How does a helical binder cover a surface where aromatic side chains, positive charges and exposed loop backbone lie side by side? It has to bury the greasy groups while finding partners for the polar ones it takes away from water. Our target is a pyridoxamine 5'-phosphate oxidase N-terminal domain-containing protein from Actinomycetes, and our binder is a 92-residue miniprotein. All structures and binding outcomes here come from computation, and none is measured.

Target sequence: MAVKVKSFAAIESEFNAFVGAIVYATMVTVDARNRPRTRVLIPIWENVDGTPLGWLATYRTPVKAAHIANNPHTNFSYWTQGNDSVAVDTVAEWVDDLPTKSHVWDLYKRTSPRGAGYNLGNFWHSPADPKLHVLRLTPWRIQVIRGMDLRSRIWQAA

Starting binder: MRRREERRERRQFMMAMFFDFLLDLEDAKENGGDLSEYKSEIRRMIENVANWSGSHRSYFRELLEELERADDDDLAEVYLEFARLFQEMLDA

The predicted pose of the binder on its target:
Amino acid sequence: MAVKVKSFAAIESEFNAFVGAIVYATMVTVDARNRPRTRVLIPIWENVDGTPLGWLATYRTPVKAAHIANNPHTNFSYWTQGNDSVAVDTVAEWVDDLPTKSHVWDLYKRTSPRGAGYNLGNFWHSPADPKLHVLRLTPWRIQVIRGMDLRSRIWQAA
Amino acid sequence: MRRREERRERRQFMMAMFFDFLLDLEDAKENGGDLSEYKSEIRRMIENVANWSGSHRSYFRELLEELERADDDDLAEVYLEFARLFQEMLDA
């Protein structure tokens, strides 16, 4: 039985622990025929003034761009080796201004569960690289399920 | 111990990036899409790595030549060779 929480703060510690335990998410997008398609990616989540926000540095390939243009609703699913689950339902939008790309570049560099850091420079020349694209992921629902006892908690955007 | 875990994290991130692009490329190919944007992006990926790869620069430049000769049926194989060389370079 799921409990709806009043704020992201109530689930934030558990959300971060479960995401950090596995790191990669299955991302769901919807094609023009309303069929779900998946890929595995590593978004970075942050708390902005009590509200969850996600970022994904990625290639803006024609297929991915077409899915998001057709339907901006995406889902990110996590299943840890400890049998914990996170589901994040988002609205995705491309944000290509340099201040945002620079923020995300630095965020990836300093956000690593085991201290390695994620070097986007392995894939793009710099934050100003025109091939670096960023998706802003605006969550409207997050569910965390602790596998040990199936405790389920849900945060929803107002 | 820390060095091993850091290497695993980097490999995992790199593989996620490579798989994401590959899946879209193969989807576009299966549906008869125009692969020119994928080829252009692969070119930029290889050029970027070549610019900072040091002693591996010549291998990436040879791969650029292979890319320019690749038709649509060969594009995924060139991309996978890029991914393999990149991983070998980072593990060196």

Each variant is built on the best design so far, which we call the template, and is compared with it. Mutations are always in the binder.

We begin with glutamate 9 to tryptophan and alanine 16 to threonine, both in helix 1. Predicted affinity goes up. Glu9 hydrogen-bonds to target Ser112 and nearby backbone; Trp9 gives up those bonds and rests against target Pro113. Thr16 keeps alanine's contact with target Ile42 and adds Val40. Extra nonpolar burial may explain the gain, though neither mutation is tested alone. Both enter the template.

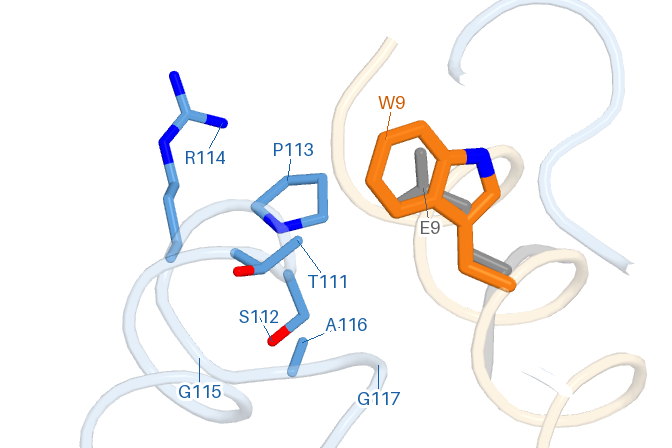
Glutamate 9 to tryptophan beside target Ser112, Pro113 and Arg114, with the old side chain gray, the new one orange and target residues blue. In every panel, a dashed line is a polar contact in that particular model; only those that persist from model to model count as bonds in the text.

Leucine 23 to phenylalanine with glutamate 41 to aspartate is predicted to be neutral for binding. Phe23 lies against target Arg39, as leucine does. The shorter Asp41 loses target Tyr59 but keeps the salt bridge to Lys131. The template stays.

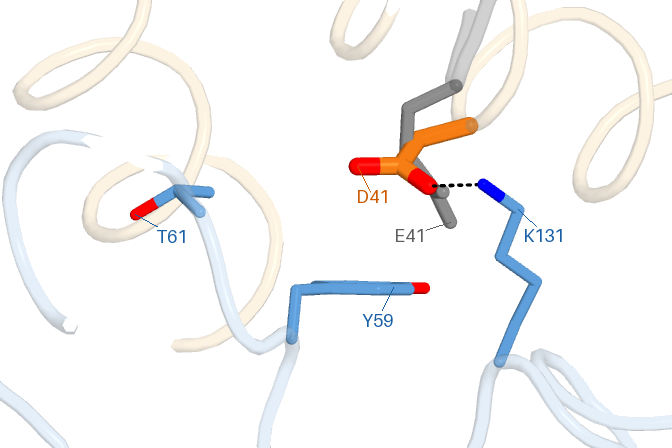
Glutamate 41 to aspartate, near target Tyr59 and Lys131.

Asparagine 48 to aspartate with valine 49 to asparagine is flagged as probably leaving modelled affinity unchanged. The original helix 2 residues only graze the target's Gly121 to His125 stretch, and neither replacement makes a lasting contact, so there seems little to lose. Neither is kept.

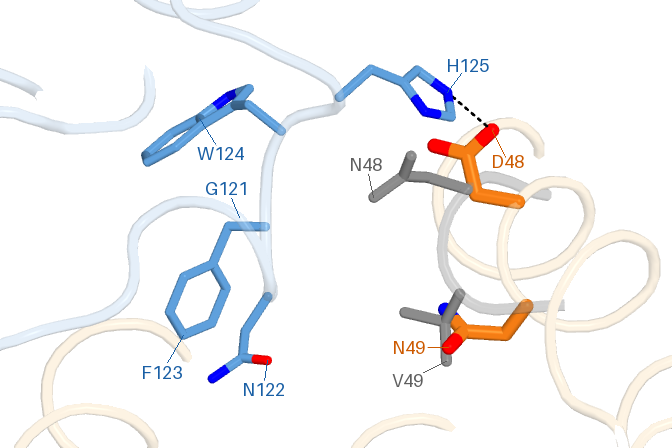
Asparagine 48 to aspartate and valine 49 to asparagine, with target Gly121 through His125.

With arginine 10 to isoleucine and arginine 44 to glycine, predicted binding is on par with the template. Position 10 loses its hydrogen bond to the backbone of target Ala116, and position 44 its salt bridge to target Asp129. These links may be dispensable, or a new bond from binder Ser40 to target Lys131 may compensate. We retain the arginines.

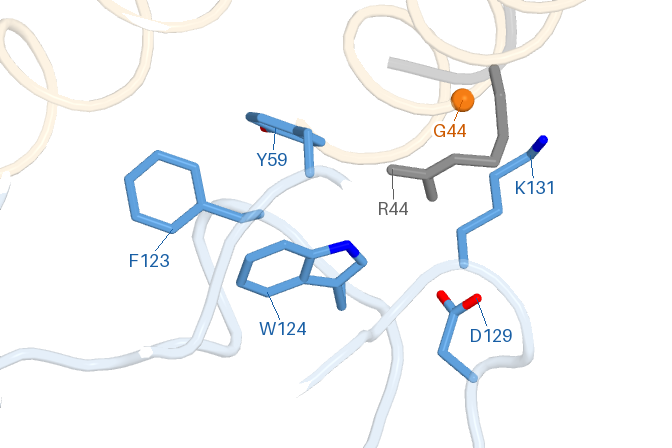
Arginine 44 to glycine, near target Asp129 and Lys131.

For glutamine 12 to valine with methionine 45 to tryptophan, predicted affinity stays about the same. Position 12 still touches target Tyr24. Trp45 keeps target Tyr59, adds Phe123 and bonds to the Asn122 backbone, while binder Phe86 loses target Phe123. More contact at one position need not improve the whole, and the template stands.

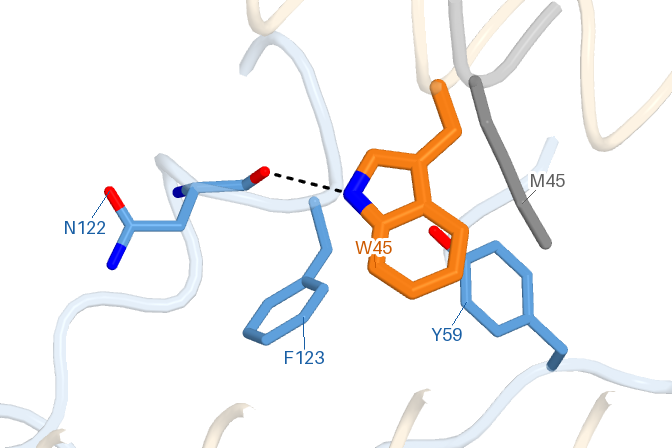
Methionine 45 to tryptophan, with target Tyr59, Asn122 and Phe123.

Glutamate 37 to isoleucine with phenylalanine 86 to valine is computed to be neutral for binding. Either residue at 37 meets target Pro62. Val86 falls short of target Asn122 and Phe123, suggesting that the helix 4 phenylalanine contributes little by touching them. Neither mutation goes forward.

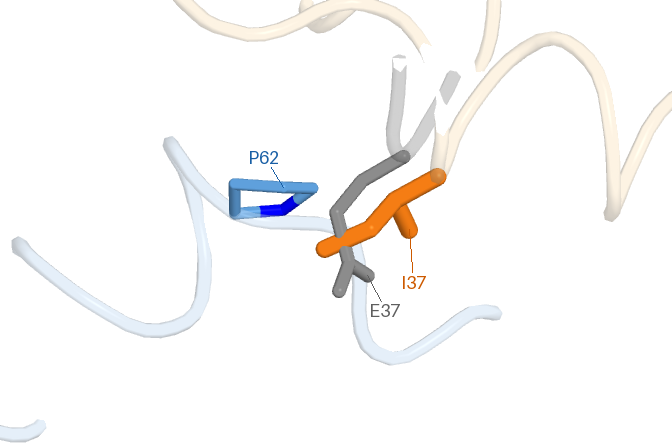
Glutamate 37 to isoleucine, beside target Pro62.

Threonine 16 to lysine with methionine 17 to isoleucine is flagged for a large predicted loss of affinity. Lys16 reaches target Tyr24 but brings a charge against the nonpolar Val40 and Ile42. Ile17 keeps target Tyr59 and Phe123 yet loses methionine's contact with Trp124. Stripping water from lysine, shortening the reach at 17, or both could be responsible. We discard the pair.

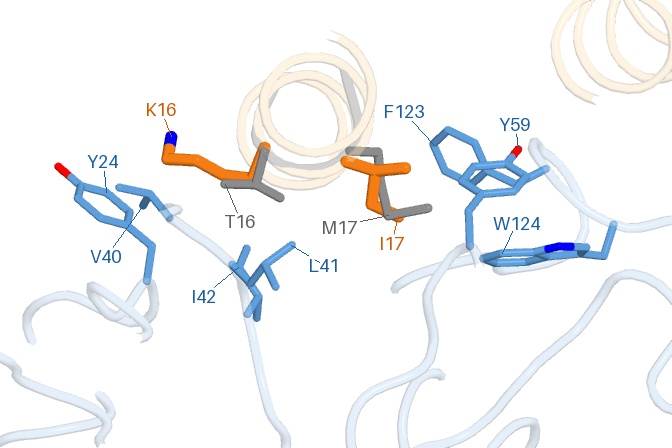
Threonine 16 to lysine and methionine 17 to isoleucine, among target Val40, Ile42, Tyr59, Phe123 and Trp124.

With aspartate 20 to asparagine and aspartate 24 to glutamate, modelled binding is far worse than the template's. Asp20 pairs with target Arg39 and Lys64 and hydrogen-bonds to Thr58; neutral Asn20 loses these links and bonds to the target's Val40 backbone. Glu24 picks up the salt bridge to target Lys64 but leaves its backbone and Val63. This polar network appears sensitive to charge, length or both. The aspartates stay.

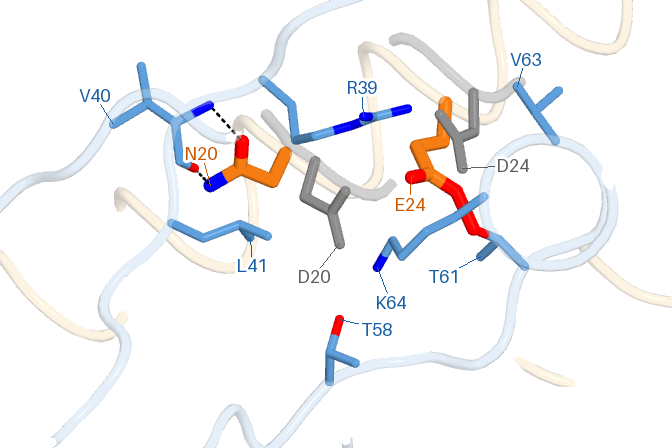
Aspartate 20 to asparagine and aspartate 24 to glutamate, with target Arg39, Thr58, Thr61 and Lys64.

For aspartate 24 to glutamate with tyrosine 38 to serine, predicted affinity drops sharply. Glu24 still engages target Thr61, but both binder acids, 20 and 24, lose target Arg39. Ser38 abandons all of tyrosine's contacts with target Thr61, Pro62 and Val63. Losing the ring is a plausible cause, although Glu24, shared with the previous variant, is also suspect. Both are set aside.

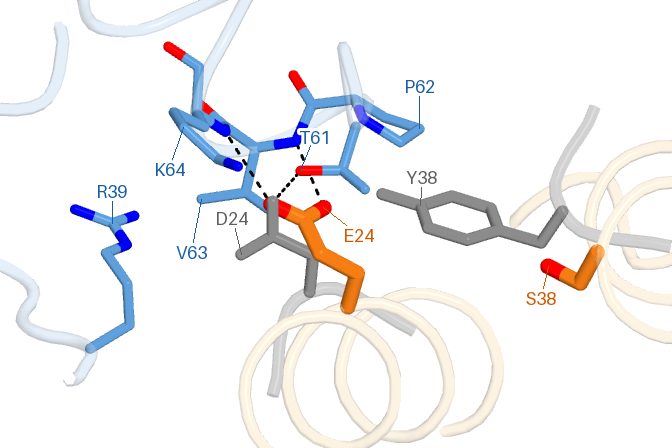
Aspartate 24 to glutamate and tyrosine 38 to serine, with target Arg39 and Thr61 through Lys64.

Leucine 23 to isoleucine with aspartate 24 to proline is predicted to be strongly unfavorable for binding. Ile23 loses target Arg39, and Pro24 touches target Thr61 with none of aspartate's polar bonds. Proline also lacks a backbone amide hydrogen and may distort helix 1. The template is unchanged.

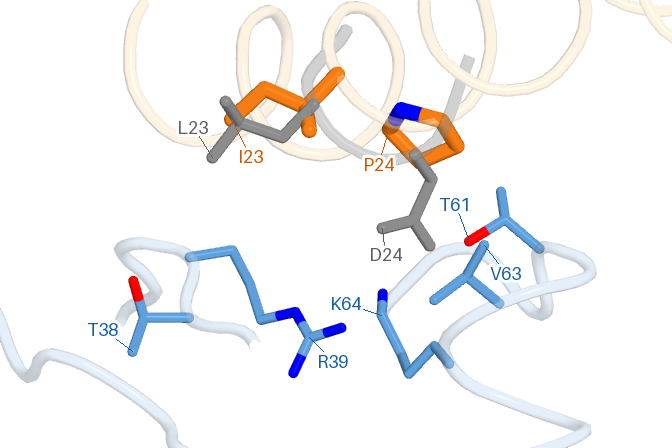
Leucine 23 to isoleucine and aspartate 24 to proline, near target Arg39, Thr61 and Lys64.

Aspartate 27 to glutamate with tyrosine 38 to histidine registers as making little difference to computed affinity. Glu27 preserves the salt bridge to target Arg37 and bonds to His67, but approaches the like charge of target Asp31. His38 retains only target Pro62, so a smaller ring may suffice here. Neither is adopted.

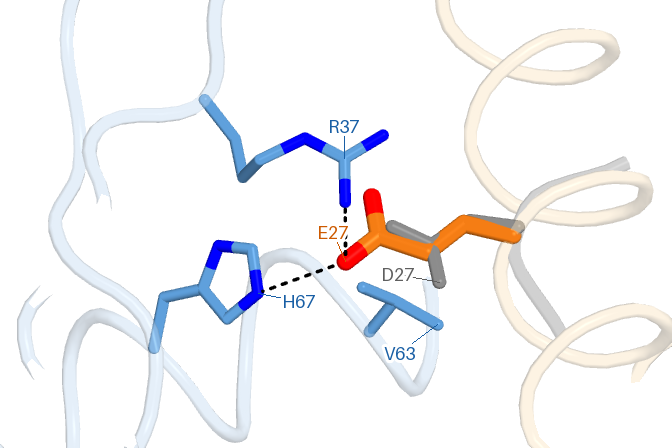
Aspartate 27 to glutamate, with target Arg37, Val63 and His67.

With methionine 17 to tyrosine and phenylalanine 86 to tyrosine, expected binding matches the template's. Tyr17 keeps methionine's aromatic partners, including target Trp124, and bonds to the target's Ala57 backbone. Tyr86 exchanges contact with target Phe123 for a bond to the Asn122 backbone. The new bonds may merely repay the cost of dehydrating the hydroxyls. We keep the template.

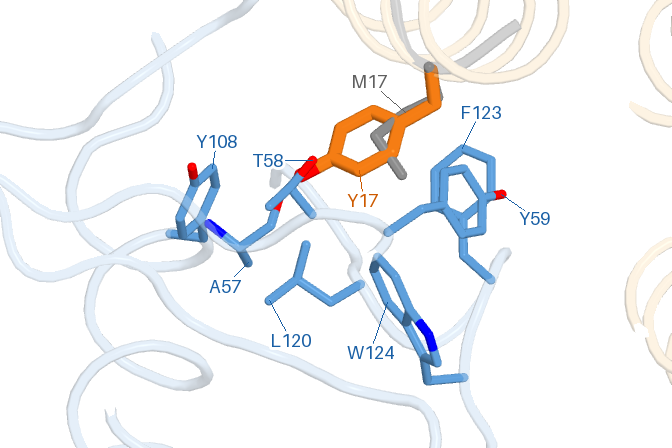
Methionine 17 to tyrosine, among target Ala57, Tyr59, Phe123 and Trp124.

For phenylalanine 21 to arginine with asparagine 48 to aspartate, predicted affinity falls steeply. Arg21 still lies against target Tyr59 and Thr61, and Asp48 even gains a salt bridge to target Lys131. Because Asp48 is tolerated in an earlier variant, the likelier cause is a charge replacing the nonpolar ring at 21. Neither is carried on.

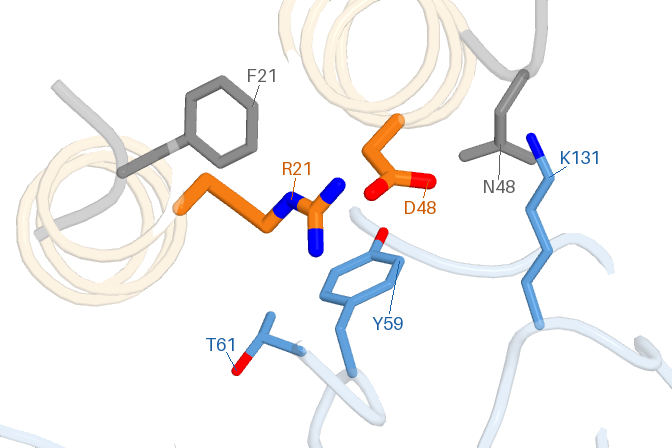
Phenylalanine 21 to arginine and asparagine 48 to aspartate near target Tyr59, Thr61 and Lys131, with the old binder overlaid on the new pose.

Phenylalanine 18 to tyrosine with asparagine 48 to tyrosine is predicted to be favorable for binding. Neither residue at 18 holds a target contact. Where asparagine only brushes the surface, Tyr48 settles against target Gly121, Phe123, Trp124 and His125, hydrogen-bonding to the backbone of Gly121 and Trp124. That fit probably drives the gain, though it is not isolated. Meanwhile binder Asp20 and Asp24 lose their salt bridges to target Arg39, and binder Arg44 its bridge to target Asp129, so these seem inessential. Both tyrosines join the template.

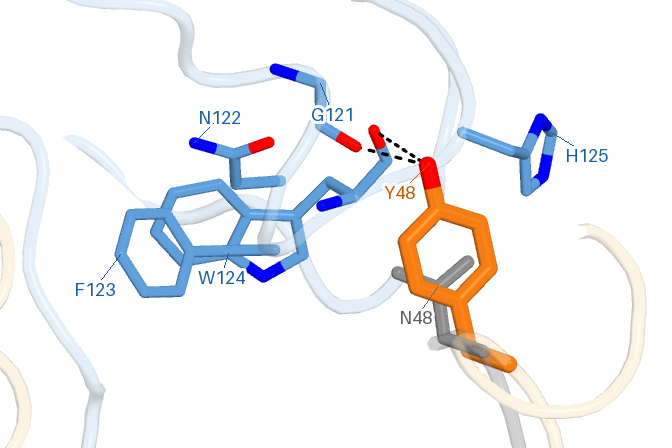
Asparagine 48 to tyrosine, with target Gly121 through His125.

Phenylalanine 21 to valine with tyrosine 38 to tryptophan is flagged for a large loss in modelled affinity. Val21 touches the same target residues, Tyr59 and Thr61, with a much smaller side chain. Trp38 keeps target Thr61 and Pro62 but loses the Val63 backbone bond. The tolerated His38 lacks that bond too, so underfilling at 21 or excess bulk at 38 is the more plausible cause. The pair is dropped.

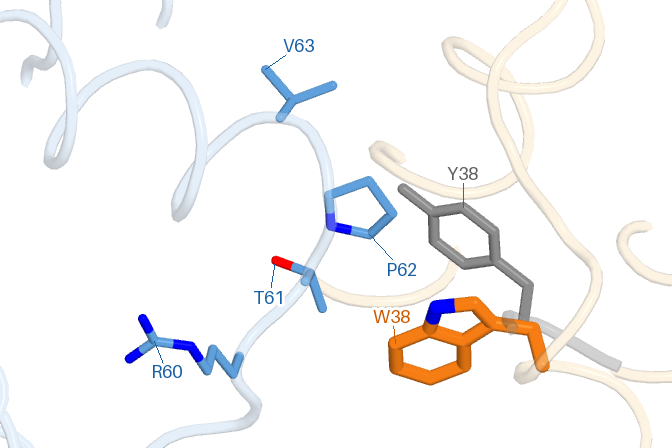
Tyrosine 38 to tryptophan, beside target Thr61, Pro62 and Val63.

The best design overall carries Trp9, Thr16, Tyr18 and Tyr48. It is predicted to bind far better than the start, with a confidently modelled interface.

Final binder: MRRREERRWRRQFMMTMYFDFLLDLEDAKENGGDLSEYKSEIRRMIEYVANWSGSHRSYFRELLEELERADDDDLAEVYLEFARLFQEMLDA

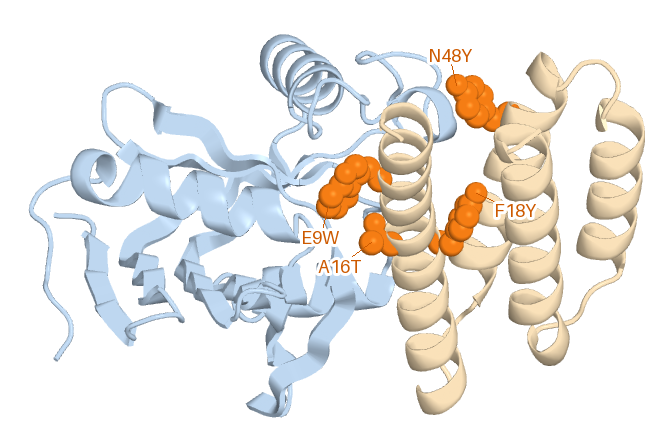
The final complex, with the target pale blue, the binder pale orange and side chains that differ from the start as orange spheres.

What, then, does this target want? The predictions favor a nonpolar face on binder helix 1: Phe13, never mutated here, in the cluster around target Tyr108 and Phe123; methionine or tyrosine at 17, reaching target Trp124; and phenylalanine at 21 against target Tyr59. They favor short acids at binder positions 20 and 24, facing target Thr58, Thr61 and Lys64, and a modest ring at 38 over target Pro62. The predicted gains come with tryptophan at 9 paired with threonine at 16, and with tyrosine at 48 paired with tyrosine at 18. Binder positions 10, 12, 27, 37, 41, 44, 45, 49 and 86 tolerate the substitutions tried. Bearing in mind that mutations come in pairs, the predictions argue against positive charge at 16 or 21, beta-branched residues at 17 or 21, a neutral amide at 20, glutamate or proline at 24, and serine or tryptophan at 38.